# Mutating a minibinder against ribosomal protein uL24

The binder covered a surface formed mostly by loops on the large ribosomal subunit protein uL24 of Methylorubrum extorquens, where nonpolar side chains lay among polar and charged ones.

Target sequence: MAAKIKKGDTVVVLTGRDAGRSGEVIQVMPKEDKAFVRGVNLVKKHQRQTQNQEGGIISKEAAIQLSNIAVADANGKPTRVGFRILDDGRKVRFAKTTGDQIDG

Starting minibinder, 73 residues: SIERTLAKIERIIERLEGNPDYRKKGQSFRQSVEDLRRRYADDPRELLAGLRFSLELLRQVLALMEADEAEAQ

Predicted structure:
């Protein structure tokens, strides 16, 4: 089964202007094959002033295609994701390259 | 050289595109290489550096695909 990227995963960018950069997945949009990754694919956006925030131009993450990222192992390299059933019945993910559990 | 690096890149991209699970990743790399060639058309040193970096990542993804294929046997 194909690996599934989840919110909170550390991923490495494979292609594009941010290739080689790693970041934490903020949100996944599975029906659109996209995700938001912290610090990746930053764009400028005009933000109106609010009581809690000054307005102006800010940098904000734009969605990136899932095909442009991969789950990163402990060494920051692209890895494959496997699944195992723990003794308590939970299904967790692990990095096949290192054997380290990805789910907390 | 640029030509040699592109040839290595093309072989790996074709290999990835031949696997349904990696086809979109192969296509993404193909587009990225085209973008590098356009961006650095007048700067062969920067183009070569970008292509070599892309080749490094391509080799890592290829290793993942080959491991998946070996496991499926």
């Amino acid at each position: 089964m194909a690996a599934k990227i989840k919110k909170g995963d550390t991923v490495v960018v494979l292609t594009g202007r941010d290739a080689g950069r790693s970041g934490e997945v903020i949100q996944v949009m599975p029906k659109e094959d996209k995700a938001f990754v912290r610090g990746v694919n930053l764009v400028k956006k005009h933000q109106r002033q609010t009581q809690n925030q000054e307005g102006g131009i800010i940098s904000k993450e734009a969605a990136i295609q899932l095909s442009n990222i991969a789950v990163a192992d402990a060494n920051g390299k692209p890895t494959r994701v496997g699944f195992r059933i723990l003794d308590d019945g939970r299904k967790v993910r692990f990095a096949k390259t290192t054997g380290d559990q990805i789910d907390g | 050289s640029i030509e040699r690096t592109l040839a290595k890149i093309e072989r790996i991209i074709e290999r990835l595109e031949g696997n349904p699970d990696y086809r979109k990743k192969g296509q993404s790399f193909r587009q990225s290489v085209e973008d590098l060639r356009r961006r650095y058309a007048d700067d062969p040193r920067e183009l070569l550096a970008g292509l070599r970096f892309s080749l490094e990542l391509l080799r890592q993804v290829l290793a993942l695909m080959e491991a998946d294929e070996a496991e499926a046997q």

The binder's second helix lay against target Leu14, Thr15, Asp33, Ser67 and Asn68. Its third helix ran from target Ala19 and Gly20, past Leu14, to Pro78, Thr79, Arg80 and Lys96. All structures and outcomes here were computed, and none was measured in an experiment. Each variant was made from, and compared with, the best design so far, called the parent.

## L64M

The L64M mutation was predicted to help binding. In the third helix, methionine rested on target Pro78, Thr79 and Arg80, as leucine had, while binder Asp68 lost its packing against Arg80. The longer, flexible side chain may have fitted this loop better. The variant became the parent.

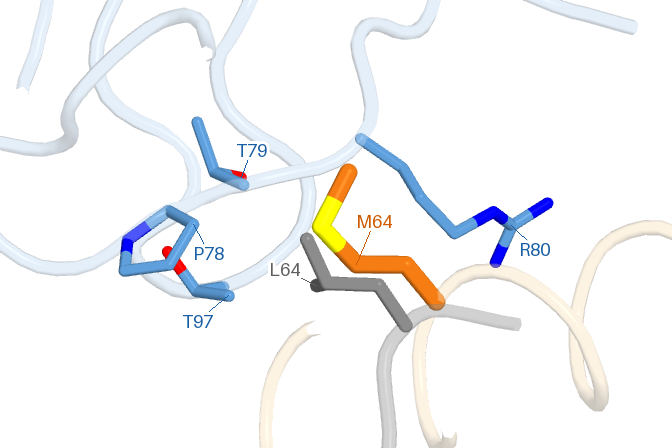
L64M beside target Pro78, Thr79 and Arg80, with the old side chain gray, the new one orange and target residues blue. Throughout, dashed lines are the polar contacts of just the one model drawn; the discussion ignores those that don't recur across predictions.

## S28G/E56V/M64L

Carrying S28G/E56V/M64L, the binder was expected to attach less firmly. Gly28, in the second helix, gave up hydrogen bonds to target Ser67 and Asn68, Val56 lost a salt bridge to target Lys77, and Leu64 undid the previous mutation. Any of these could have contributed.

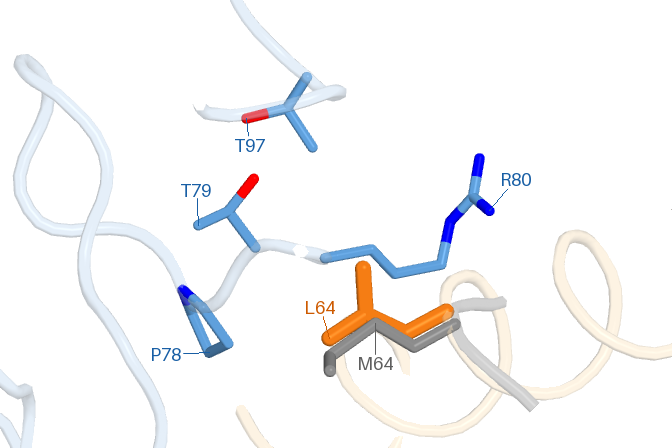
M64L beside target Pro78, Thr79 and Arg80.

## K25R

For K25R, the prediction was weaker binding than the parent's. Lysine in the second helix had touched target Leu14 and Ser67, whereas arginine kept only Ser67. Since the charge was conserved, the lost nonpolar contact was a possible cause.

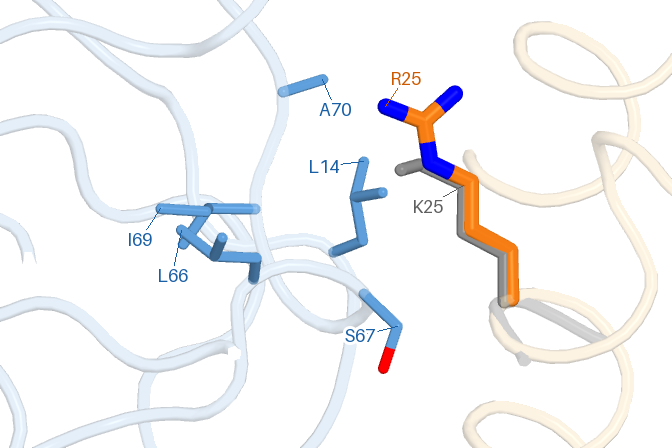
K25R near target Leu14 and Ser67.

## S54N

The S54N variant was predicted to bind far less avidly than the parent. Neither side chain at this third-helix position made a lasting contact with the target, so the contacts did not explain the drop.

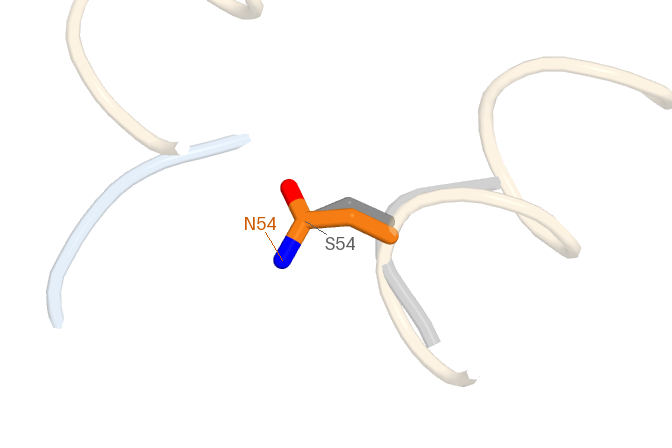
S54N, with no target residue close enough to draw.

## A67V/D68K/E71K

With A67V/D68K/E71K, the modelled interaction was strongly disfavoured. The end of the third helix lost its packing on target Arg80 and its salt bridges to Arg80 and Lys96, and the binder sat differently. Replacing acids with lysines probably set like charges against each other.

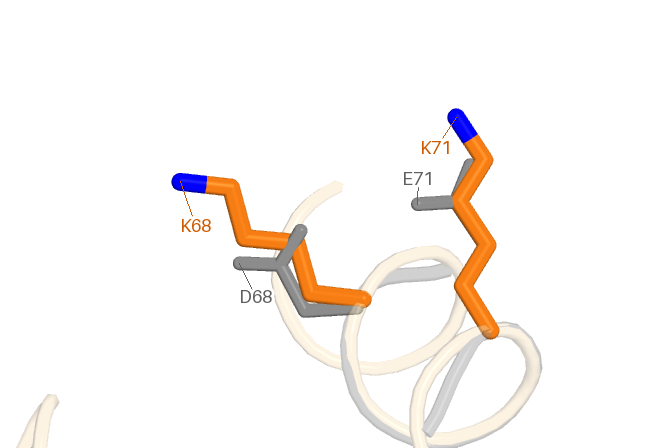
E71K and D68K, with the old binder laid onto the new pose and no target residue close enough to draw.

## S28T/M64Y/E71Y

S28T/M64Y/E71Y appeared to hurt predicted binding badly. In the parent, Ser28 had hydrogen-bonded to target Ser67 and Asn68, Met64 had covered the target's Pro78 loop, and Glu71 had paired with target Arg80 and Lys96. The variant could not be placed reliably, leaving its contacts unknown.

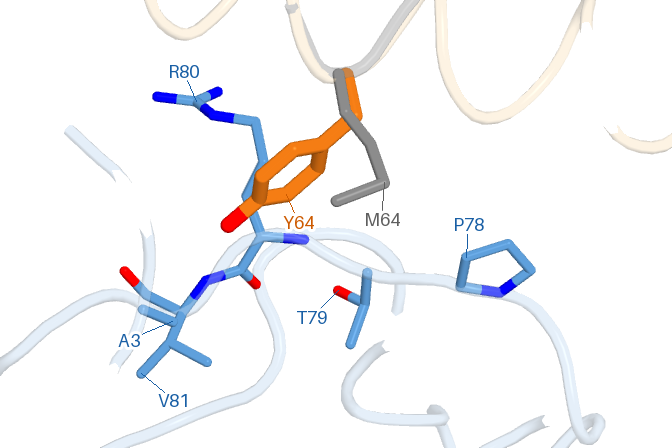
M64Y laid onto the parent's pose, near target Pro78, Thr79 and Arg80.

## D68N

Carrying D68N, the binder was expected to attach far less firmly. Binder Asp68 had formed a salt bridge with target Arg80, and no dependable arrangement emerged for the variant. Asparagine is similar in size but neutral, which suggested that the charge mattered.

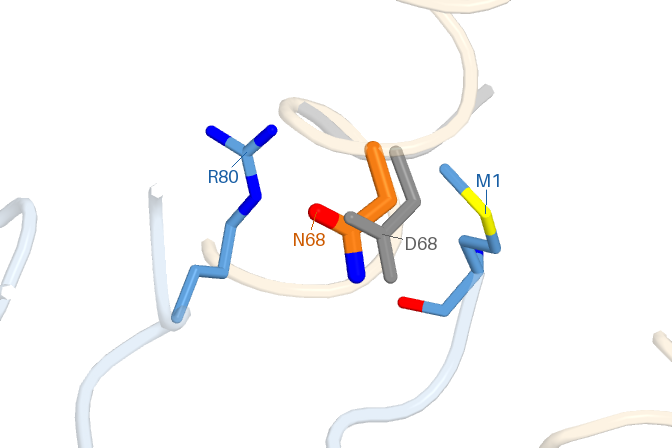
D68N laid onto the parent's pose, near target Met1 and Arg80.

## K25R/S28G/F53L

For K25R/S28G/F53L, the prediction was improved binding. Arg25 lost target Leu14, Gly28 traded its hydrogen bonds for a graze of target Thr15 and Asn68, and Leu53 in the third helix kept target Ala19 but released Gly20. Elsewhere, binder Leu57 gained packing on target Ala19, and binder Asp68 on Arg80.

The smaller side chains may have let the helices settle differently. K25R had fared worse alone, as had a combination containing S28G, but F53L was never isolated and could not take the credit. This variant, retaining Met64, became the parent.

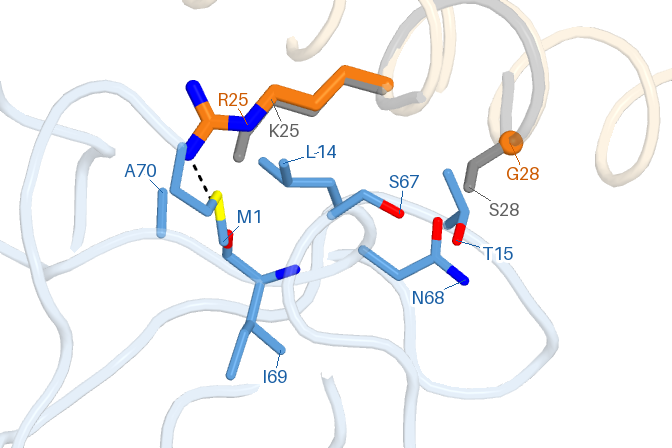
K25R and S28G near target Leu14, Thr15, Ser67 and Asn68.

## Q60D

The Q60D variant was predicted to bind about as well as the parent. In the third helix, aspartate leaned on target Pro78 as glutamine had, suggesting that this contact tolerated a shorter, charged side chain. The mutation was not kept.

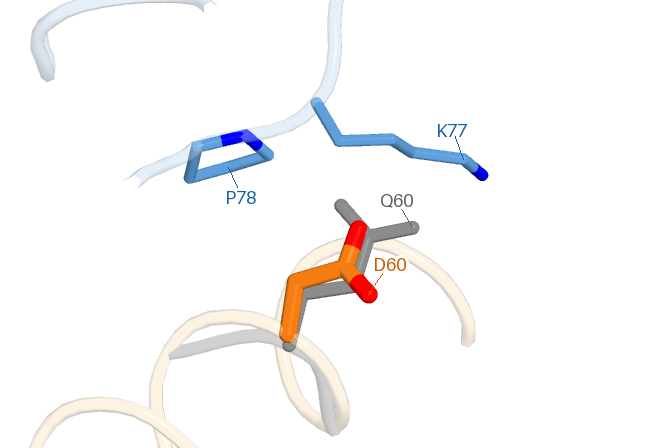
Q60D beside target Lys77 and Pro78.

## G28V/S32H/A67W

With G28V/S32H/A67W, the computed interaction was strongly disfavoured. Gly28 and Ser32 had lain by target Thr15, with Ser32 hydrogen-bonded to the backbone of target Gly16, while Ala67 had touched target Arg80. All three replacements were bulkier and may have crowded the interface, but no trustworthy placement was found to confirm this.

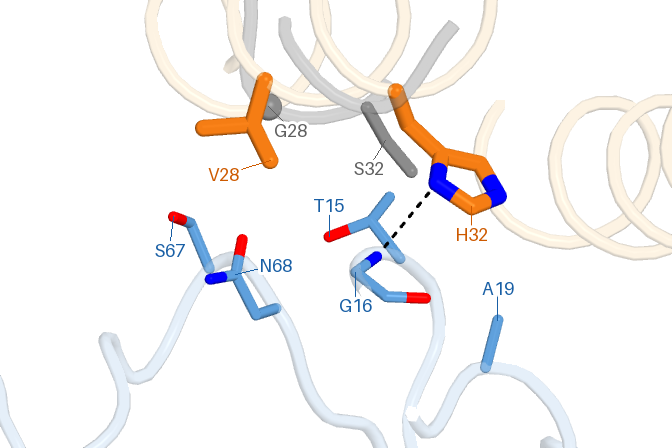
S32H and G28V near target Thr15, Gly16 and Asn68.

## A67E

A67E seemed to do little to predicted binding. Glutamate kept alanine's contact with target Arg80 and added a salt bridge, but binder Leu57 lost target Ala19. Gain and loss may have cancelled, and exposed salt bridges often add little because water competes for the charges. The parent stayed.

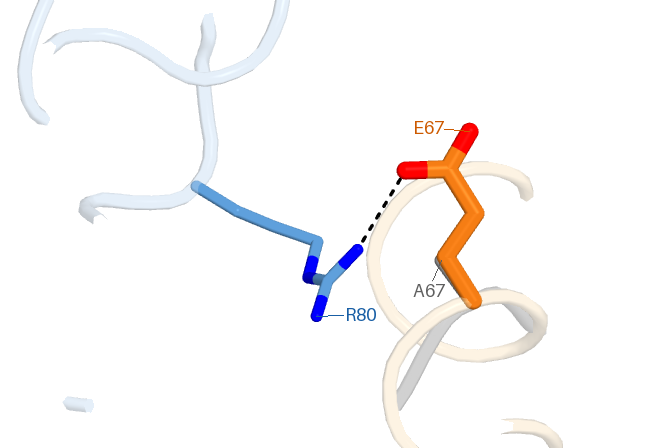
A67E beside target Arg80.

## G28K/Q60D/A67Y

Carrying G28K/Q60D/A67Y, the binder was expected to hold far less firmly. Lys28 replaced glycine's glancing contacts with a hydrogen bond to target Gln65, Asp60 and Tyr67 still met target Pro78 and Arg80, and binder Lys24 gained target Ser67. These contacts did not explain the loss. Q60D alone had been neutral, so suspicion fell on the two larger residues.

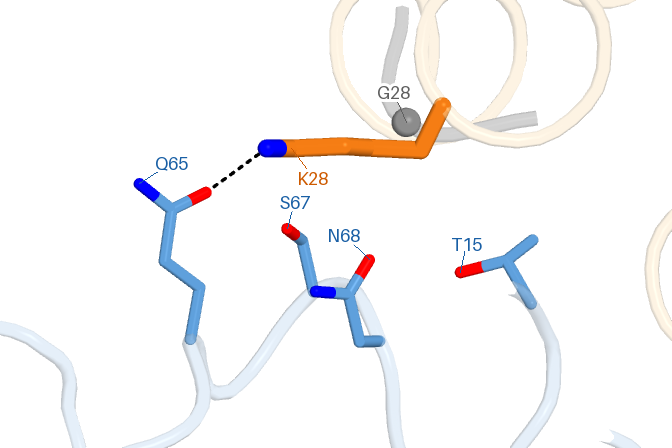
G28K near target Thr15, Gln65, Ser67 and Asn68.

## K24V/F29L/D68S

For K24V/F29L/D68S, the prediction was much weaker binding. In the second helix, Val24 lost the salt bridge to target Asp33, while Leu29 stayed on target Leu14 and Thr15. Binder Ser68 offered target Arg80 only a hydrogen bond. New hydrogen bonds elsewhere apparently could not make up for the missing charge pairs or aromatic ring.

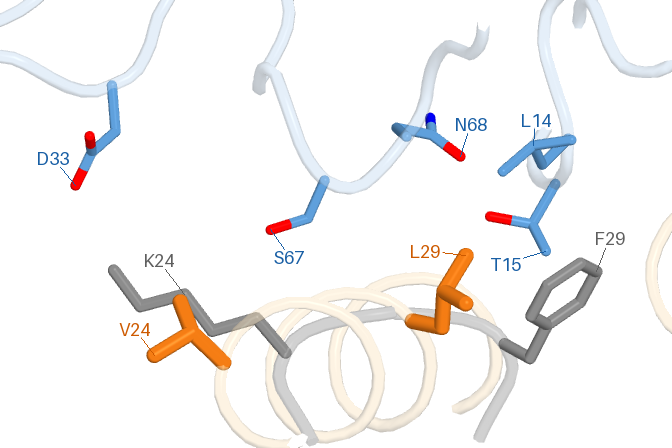
F29L and K24V near target Leu14, Thr15 and Asp33.

## F29S/L57M/A67S

The F29S/L57M/A67S variant was predicted to bind far less avidly. Ser29 kept target Thr15 but lost Leu14, and binder Ser67 scarcely reached target Arg80. Met57 stayed on Leu14 and exchanged target Ala19 for Val12, Gly20 and Pro78. Removing phenylalanine's cover from Leu14 was a plausible cost, though not tested alone.

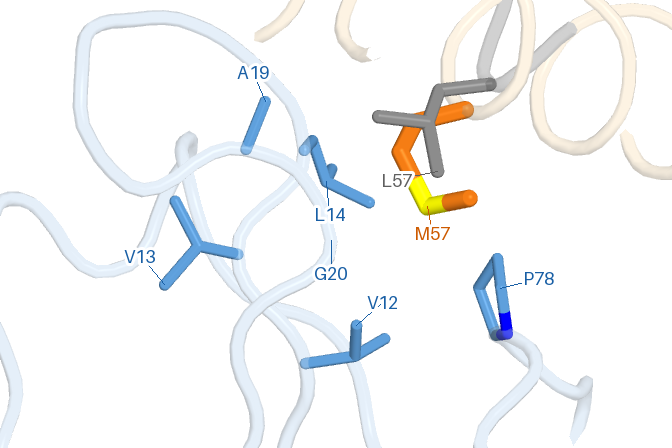
L57M among target Val12, Leu14, Gly20 and Pro78.

## L57N

With L57N, the modelled interaction was strongly disfavoured. Leucine had nestled against target Leu14 and Ala19, whereas asparagine made a hydrogen bond to the Leu14 backbone. Binder Ser32, Met64 and Asp68 also lost some packing. A polar amide was apparently a poor substitute for hydrocarbon on this nonpolar patch.

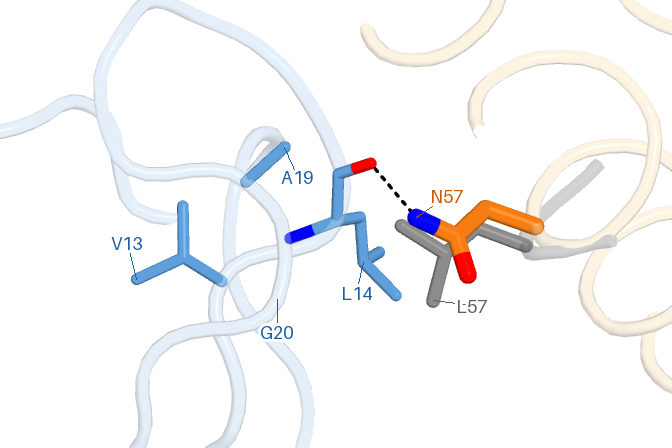
L57N beside target Leu14 and Ala19.

## M64S

The M64S mutation was predicted to hurt binding. Serine kept target Arg80 but lost Pro78 and Thr79, and binder Ala67 came away from Arg80. The short side chain probably could not span the loop that methionine had covered.

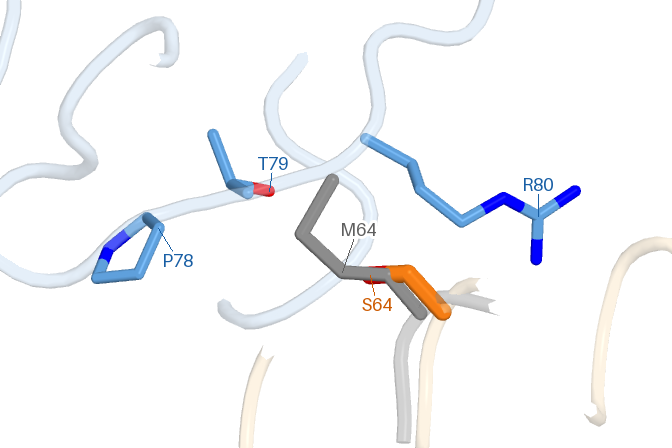
M64S beside target Pro78, Thr79 and Arg80.

## R25M/L53Y/M64L

Carrying R25M/L53Y/M64L, the binder was expected to attach much less firmly. The replaced residues had touched target Ser67, Ala19 and the Pro78 loop, respectively, but the variant's position was too uncertain to assign contacts. Leu64 had earlier trailed methionine, although its share of this loss was unknown.

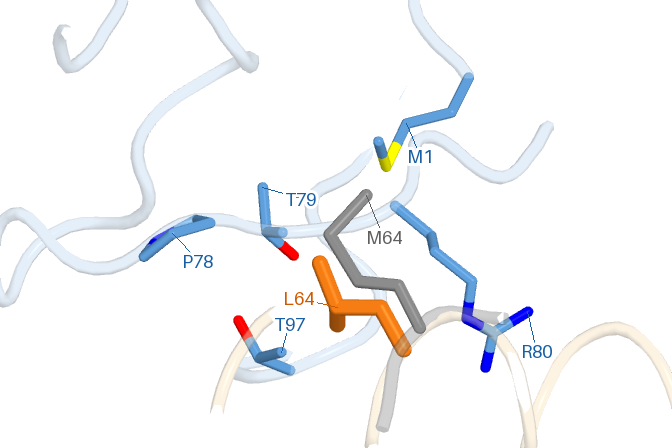
M64L near target Pro78, Thr79 and Arg80.

## K24T/L53K/L57Y

For K24T/L53K/L57Y, the prediction was greatly weakened binding. Thr24 lost the salt bridge to target Asp33, and Lys53 kept the contact with target Ala19 while bringing a charge to it. Tyr57 held target Leu14 but left Ala19 for Val12, Gly20 and Pro78. As with Met57, broader contact accompanied a worse result, and the mutations' effects could not be separated.

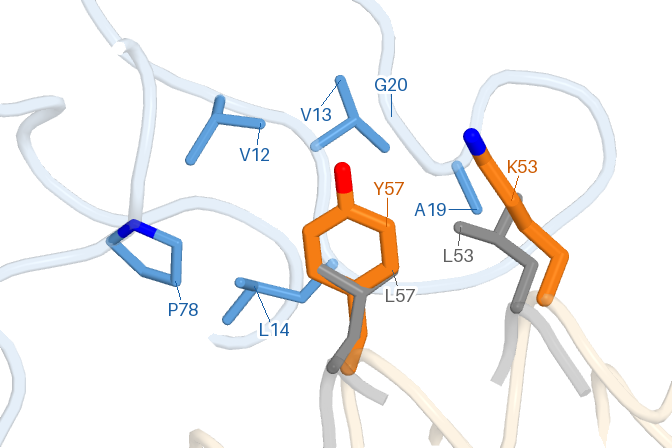
L57Y and L53K near target Val12, Leu14, Ala19 and Pro78.

## The final design: K25R/S28G/F53L/L64M

The best design combined L64M with K25R/S28G/F53L. It was predicted to bind far better than the starting design, through a confidently modelled interface.

Final sequence: SIERTLAKIERIIERLEGNPDYRKRGQGFRQSVEDLRRRYADDPRELLAGLRLSLELLRQVLAMMEADEAEAQ

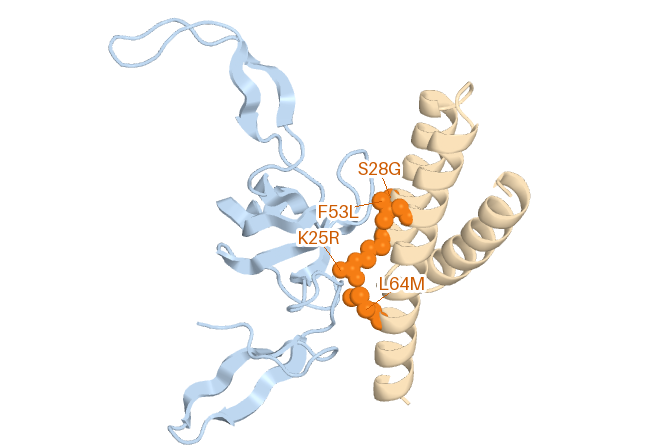
The final complex, with the target pale blue, the binder pale orange and side chains that differ from the start as orange spheres.

## What the target wanted from a binder

The predictions favoured nonpolar cover for target Leu14 and Ala19, supplied by binder Phe29, Leu53, Leu57 and Val61, with the most direct evidence for Leu57. Over the target's Pro78 loop, they preferred methionine at binder position 64 to leucine or serine.

They also favoured complementary charges, most clearly binder Asp68 against target Arg80. Binder Glu71 facing target Arg80 and Lys96, and binder Lys24 facing target Asp33, were supported only by combined mutations, as were small residues at binder positions 28 and 32. Binder positions 60 and 67 tolerated acids without gain.

The changes to avoid, by these predictions, were neutralising or reversing the third helix's Arg80-facing acids, putting a polar residue at binder position 57, and probably adding bulk at 28 or an aromatic ring at 67. Asparagine at binder position 54 was also disfavoured, despite making no lasting contact with the target.